# Reshaping a nanobody against an archaeal UspA protein

Our target is an archaeal UspA domain-containing protein: MPEIKKILVALDGSAQSFKSLQEAIYLARQCGATITGLCVLPLYTISLGKFTTSLRNQSMKEAKKFMAKAKVLSAQNGIVFNEKIVVSNHTSKISEYASDKKFDLIVMGSRGMNPLKELFLGSVANYTVHKSAIPVLVVK

Our starting nanobody, numbered sequentially along the chain: QVQLQESGGGLVQAGGSLRLSCAVSGITDGFYIIYWYRQAPGKQRELVAIINFFGSTAYADSAKGRFTISRDNTKNTVYLQMDNLKPEDTAVYYCNAQVGDRNYWGQGTQVTVSS

Every structure and binding effect here is a computed estimate that experiments would have to confirm.

## D29I + S56Y + D101S

The binder bearing D29I + S56Y + D101S is predicted to stick far worse than the starting design, which remains the current lead. Originally, D29 in CDR1 hydrogen-bonds to target S123, S56 in CDR2 rests against target Q58, and D101 in CDR3 hydrogen-bonds to target N89. The variant cannot be placed reliably, so we cannot assign blame.

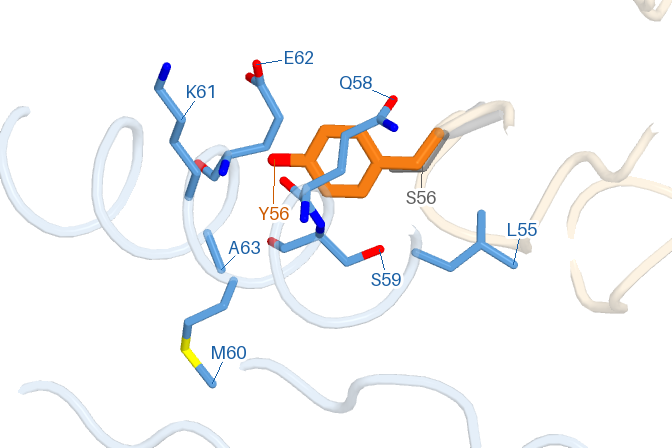
S56Y is overlaid on the earlier pose near target Q58, S59 and E62, with the old side chain gray, the new orange and the target blue. The close-ups each come from a single predicted structure, whose polar contacts are dashed; a bond that most other predictions lack is treated as absent in the text.

## A58P + D101S + N103Q

A58P + D101S + N103Q likely gives a binder on par with the current lead. Proline preserves the CDR2 contact with target L55. The CDR3 substitutions give up hydrogen bonds to target N89 and T45, but Q103 meets target I46, and binder F31 gains contacts that may compensate.

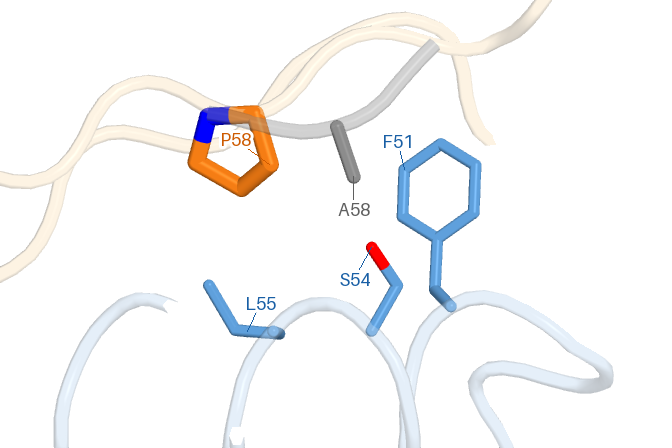
A58P appears beside target F51, S54 and L55.

## G30Q + F31I + D101F

Note that G30Q + F31I + D101F improves predicted affinity, making this variant the current lead. F101 trades a hydrogen bond to target N89 for packing against N89 and H90. In CDR1, Q30 only grazes target M113 and N114, and I31 finds no steady partner. The broad aromatic face of F101 plausibly helps, though all three substitutions arrive together.

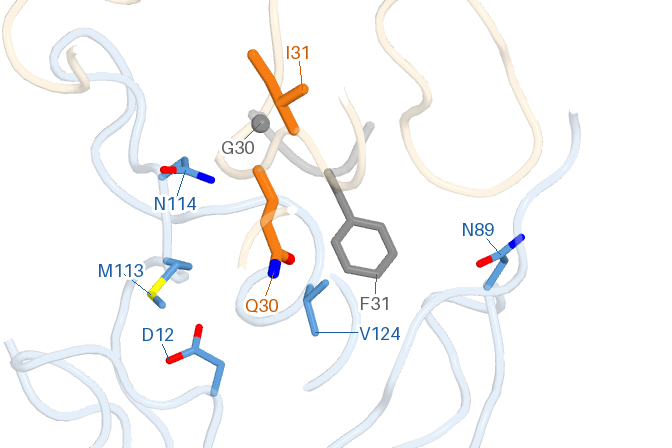
G30Q and F31I appear with target D12, N89, M113 and N114.

## I27T + D29L + N96M

Carrying I27T + D29L + N96M, the modelled complex appears about as stable as with the current lead, which we keep. L29 cannot reproduce aspartate's hydrogen bonds to target S123, and T27 stays peripheral. M96 reaches target I46 as binder Y35, Y37 and N103 leave it, suggesting that packing is merely redistributed.

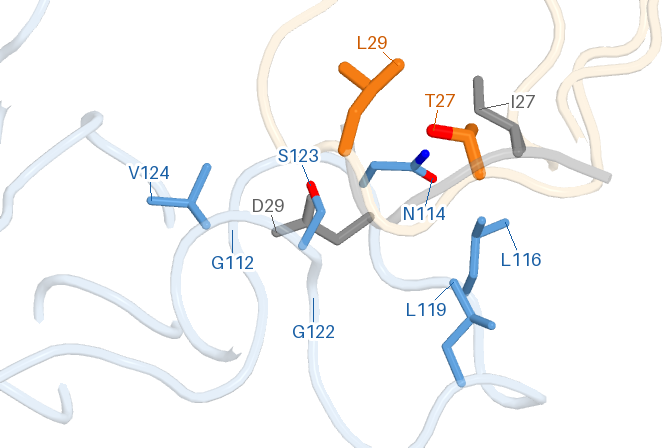
D29L and I27T are shown with target L116, L119 and S123.

## T28L + Y35T + F101Y

The binder with T28L + Y35T + F101Y is expected to bind about as avidly as the current lead, and is not adopted. Binder position 28 moves from target L119 to F120, while the smaller T35 loses target I46. Y101 still lies against target N89, so another aromatic ring seems acceptable.

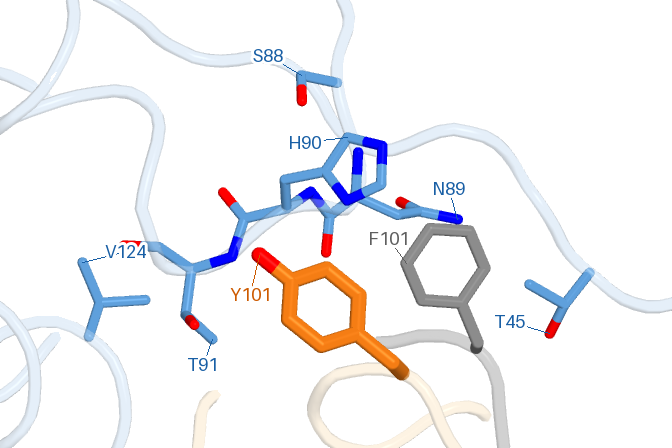
F101Y is shown near target N89 and H90.

## I50N + S56I + F101I

The binder bearing I50N + S56I + F101I is predicted to stick worse than the current lead. I50 in CDR2 covers target F51 and L55, a hydrophobic helical patch that polar asparagine probably suits poorly. That packing fades and the pose shifts. I56 adds contact with target S59, but I101 loses target H90.

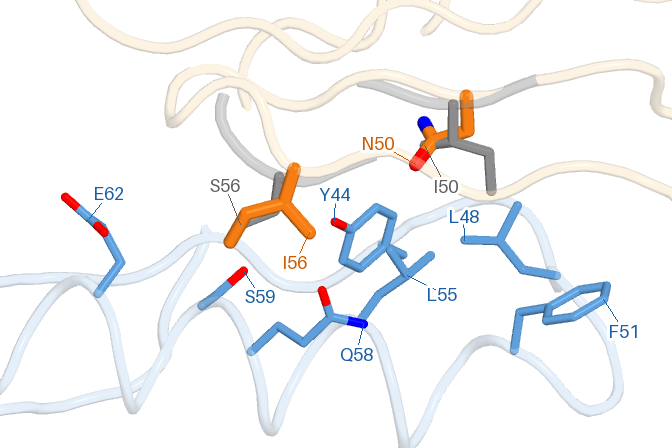
S56I and I50N appear with target F51, L55, Q58 and S59.

## S56T + F101Q + N103L

S56T + F101Q + N103L makes a poorer predicted binder than the current lead. T56 adds contact with target L55, but Q101 only brushes target N89 and H90, and L103 cannot hydrogen-bond to target T45. A looser CDR3 may outweigh the added packing.

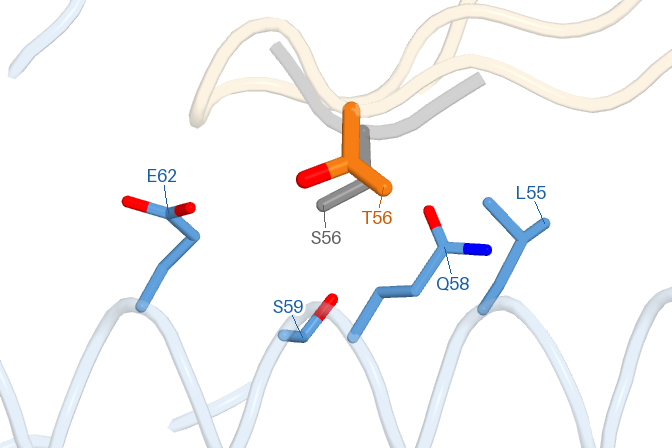
S56T sits beside target L55, Q58 and S59.

## Y32F + Q98M + N103T

Note that Y32F + Q98M + N103T greatly weakens predicted affinity. The Q98 amide in CDR3 hydrogen-bonds to the target backbone at L43 and T45, and to the T45 side chain. Methionine offers similar length without that chemistry, and T103 also lets go of target T45. Losing this polar anchor probably matters more than F32 gaining target P42.

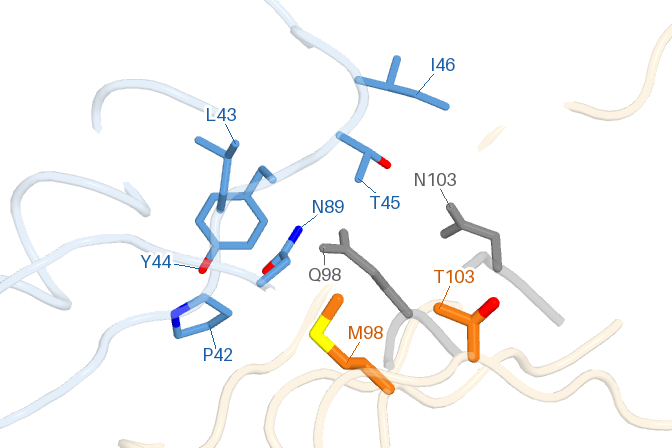
Q98M and N103T are shown along target P42 to I46.

## Y35S + S56R + N96D

Carrying Y35S + S56R + N96D, the modelled complex appears less stable than with the current lead. R56 forms a salt bridge with target E62, but S35 loses target I46, which D96 hardly reaches. Binder N52 also loses its hydrogen bond to target Y44. A new charge pair need not repay losses elsewhere.

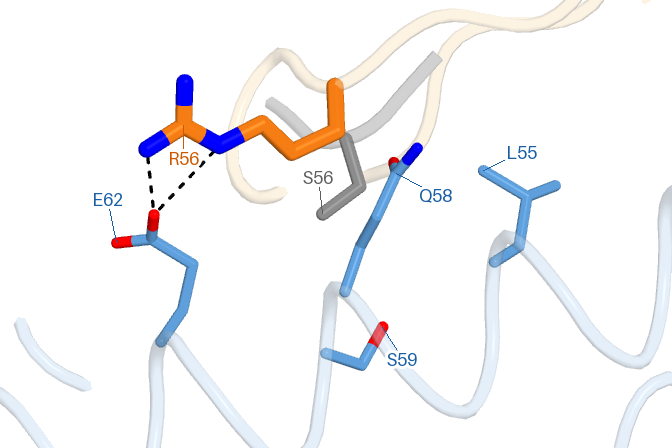
S56R is shown with target Q58, S59 and E62.

## D29E + Y59D + F101L

The binder with D29E + Y59D + F101L is expected to bind less avidly than the current lead. The longer E29 touches target S123 without hydrogen bonding, and L101 loses target H90. D59 puts a charge near hydrophobic target F51, although contact remains marginal. Any of these could contribute.

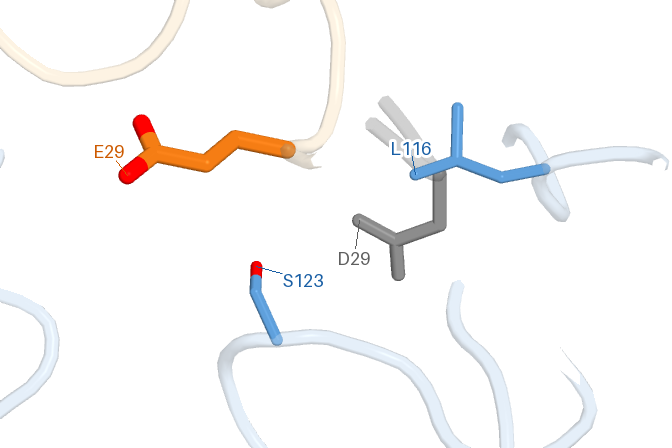
D29E appears near target L116 and S123, with the old binder overlaid on the new pose.

## D29E + N52R + G100Y

The binder bearing D29E + N52R + G100Y is predicted to stick far worse than the current lead. In the lead, D29 hydrogen-bonds to target S123, N52 to target Y44 and S59, and the G100 backbone to target N89. Larger side chains may not fit, but with no dependable model of the complex, that remains a guess.

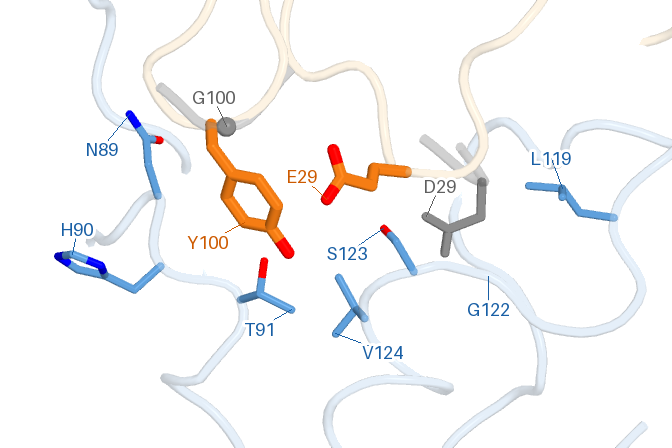
D29E and G100Y are overlaid on the earlier pose near target S123, N89 and H90.

## Y32F + Y59F + N103W

Y32F + Y59F + N103W makes a much poorer predicted binder than the current lead. Both phenylalanines merely skim the target. W103 keeps target I46 but loses the hydrogen bond to T45, while binder Q98 loses contacts with target Y44 and the T45 backbone. Tryptophan's bulk may disturb that anchor, though Y32F, present in both variants containing it that fare badly, could also contribute.

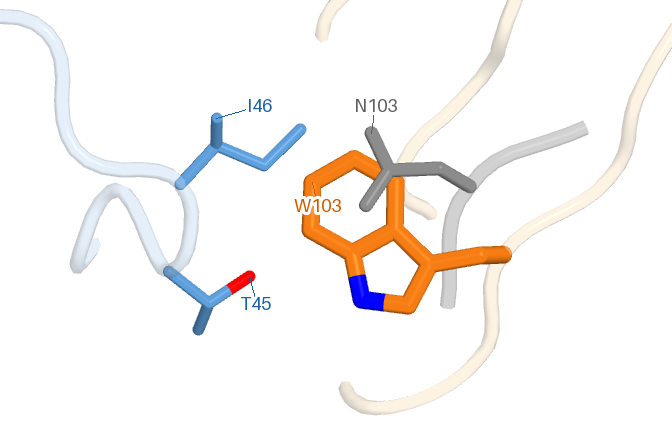
N103W sits beside target T45 and I46.

## T28P + Y35F + N52D

Note that T28P + Y35F + N52D weakens predicted affinity. P28 exchanges target L119 for S123, and F35 exchanges target I46 for L48. D52 keeps the hydrogen bond to target S59 but loses the one to Y44, perhaps because aspartate lacks asparagine's donor group.

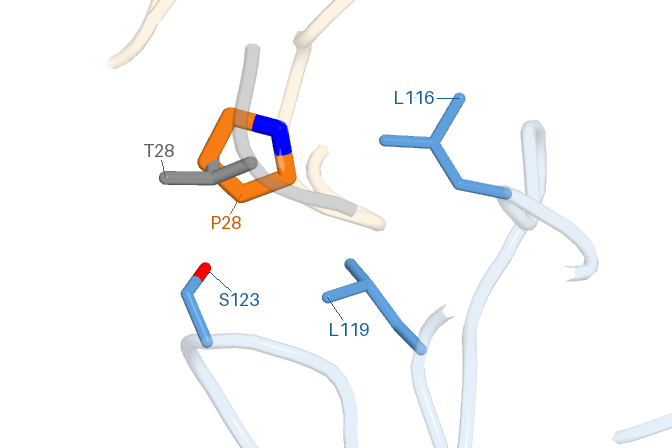
T28P is shown with target L116, L119 and S123.

## D29L + F53M + F101T

Carrying D29L + F53M + F101T, the modelled complex appears about as stable as with the current lead, which stays. L29 disengages and T101 makes only glancing contact. M53 and binder F54 both pick up target P42, so hydrophobic packing by CDR2 may offset those losses.

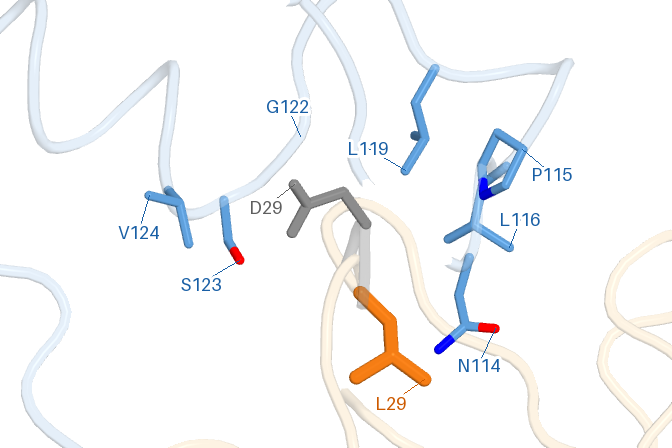
D29L appears near target G122, S123 and V124.

## Y32I + F101N + N103K

The binder with Y32I + F101N + N103K is expected to bind about as avidly as the current lead, and is set aside. I32, like the tyrosine, has no consistent partner. K103 loses the hydrogen bond to target T45 while N101 gains one to target N89, possibly an even exchange.

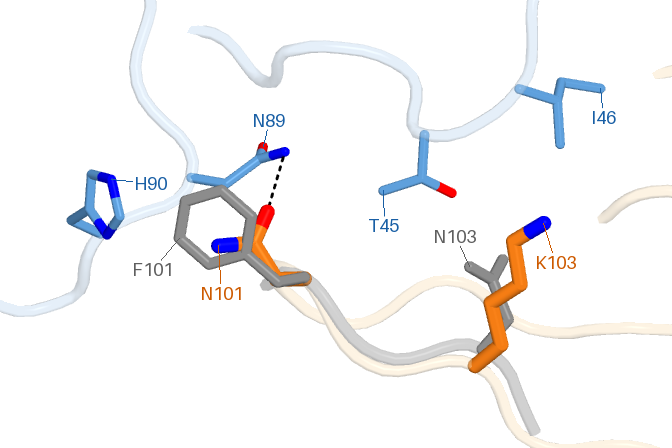
F101N and N103K appear with target T45, I46, N89 and H90.

## D29S + Y32R + F54V

The binder bearing D29S + Y32R + F54V is predicted to stick better and becomes the current lead. Where Y32 has no steady contact, the long R32 lies against target P42 and hydrogen-bonds to the V40 backbone. S29 retains a hydrogen bond to target S123. The smaller V54 gives up target L41 and F66, while binder F53 takes over L41 and binder S56 gains hydrogen bonds to target S59. CDR2 may be settling more snugly, but we cannot apportion credit.

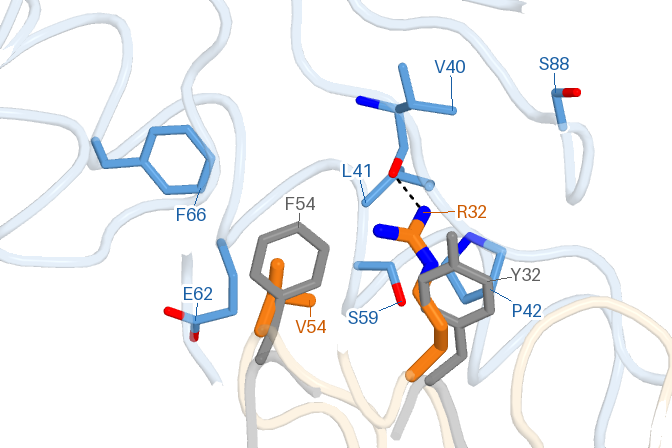
F54V and Y32R are shown with target V40, P42, S59 and E62.

## F53N + G100P + N103Q

F53N + G100P + N103Q makes a much poorer predicted binder than the current lead. No reliable pose emerges. In the lead, F53 covers target D12, L41 and P42, and the G100 backbone hydrogen-bonds to target N89. Since N103Q is tolerated in an earlier variant, we suspect the lost ring or proline's constrained backbone.

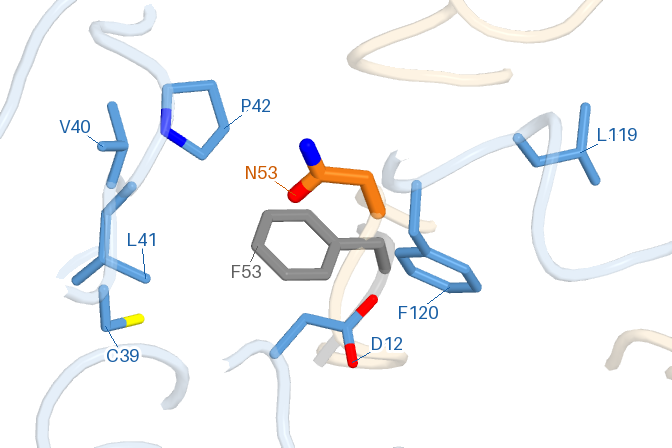
F53N is shown with target D12, L41 and P42.

## F53H + A58W + F101H

Note that F53H + A58W + F101H sharply weakens predicted affinity. H53 keeps target L41 and P42 and adds a hydrogen bond to the V40 backbone, while W58 retains target F51 and L55. H101 loses target H90, and binder D61 loses its salt bridge to target K50. These contacts do not readily explain so large a drop.

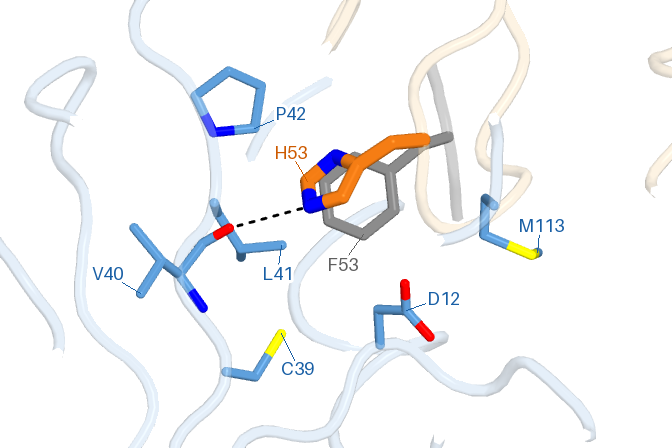
F53H appears beside target V40, L41 and P42.

## D29S + G30Q + F31I + Y32R + F54V + D101F

Our best design combines these substitutions and is predicted to bind far better than the start, with moderate confidence in its interface.

Final sequence: QVQLQESGGGLVQAGGSLRLSCAVSGITSQIRIIYWYRQAPGKQRELVAIINFVGSTAYADSAKGRFTISRDNTKNTVYLQMDNLKPEDTAVYYCNAQVGFRNYWGQGTQVTVSS

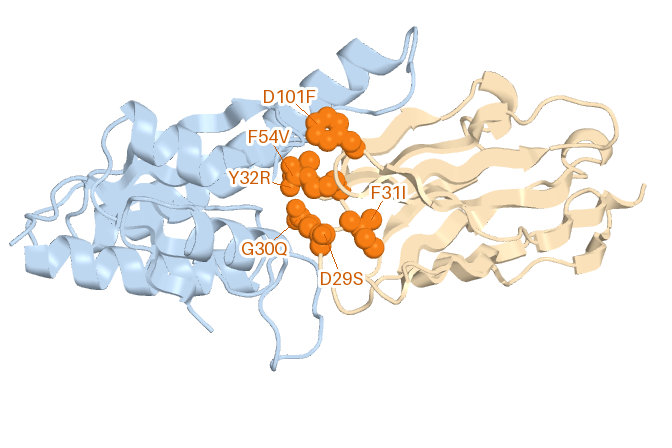
The whole complex shows the target in pale blue, the binder in pale orange and the substituted side chains as orange spheres.

So what does this target want? The predictions favor amides at binder Q98 and N52, which hydrogen-bond to the target's L43–T45 loop and, for N52, to helical S59. They favor hydrophobic side chains at binder 50 and 53, against target L55 and the L41–P42 stretch, and they favor keeping binder S56 and G100 small. Binder S29, R32 and V54 are favored as a group, as are Q30, I31 and F101, although position 101 also accommodates tyrosine, threonine or asparagine in some combinations.

The predictions argue against replacing binder N52, S56, Q98 or G100, against polar residues at 50 or 53, and against tryptophan at 58 or 103. Each warning is an inference, because every variant changes several positions at once.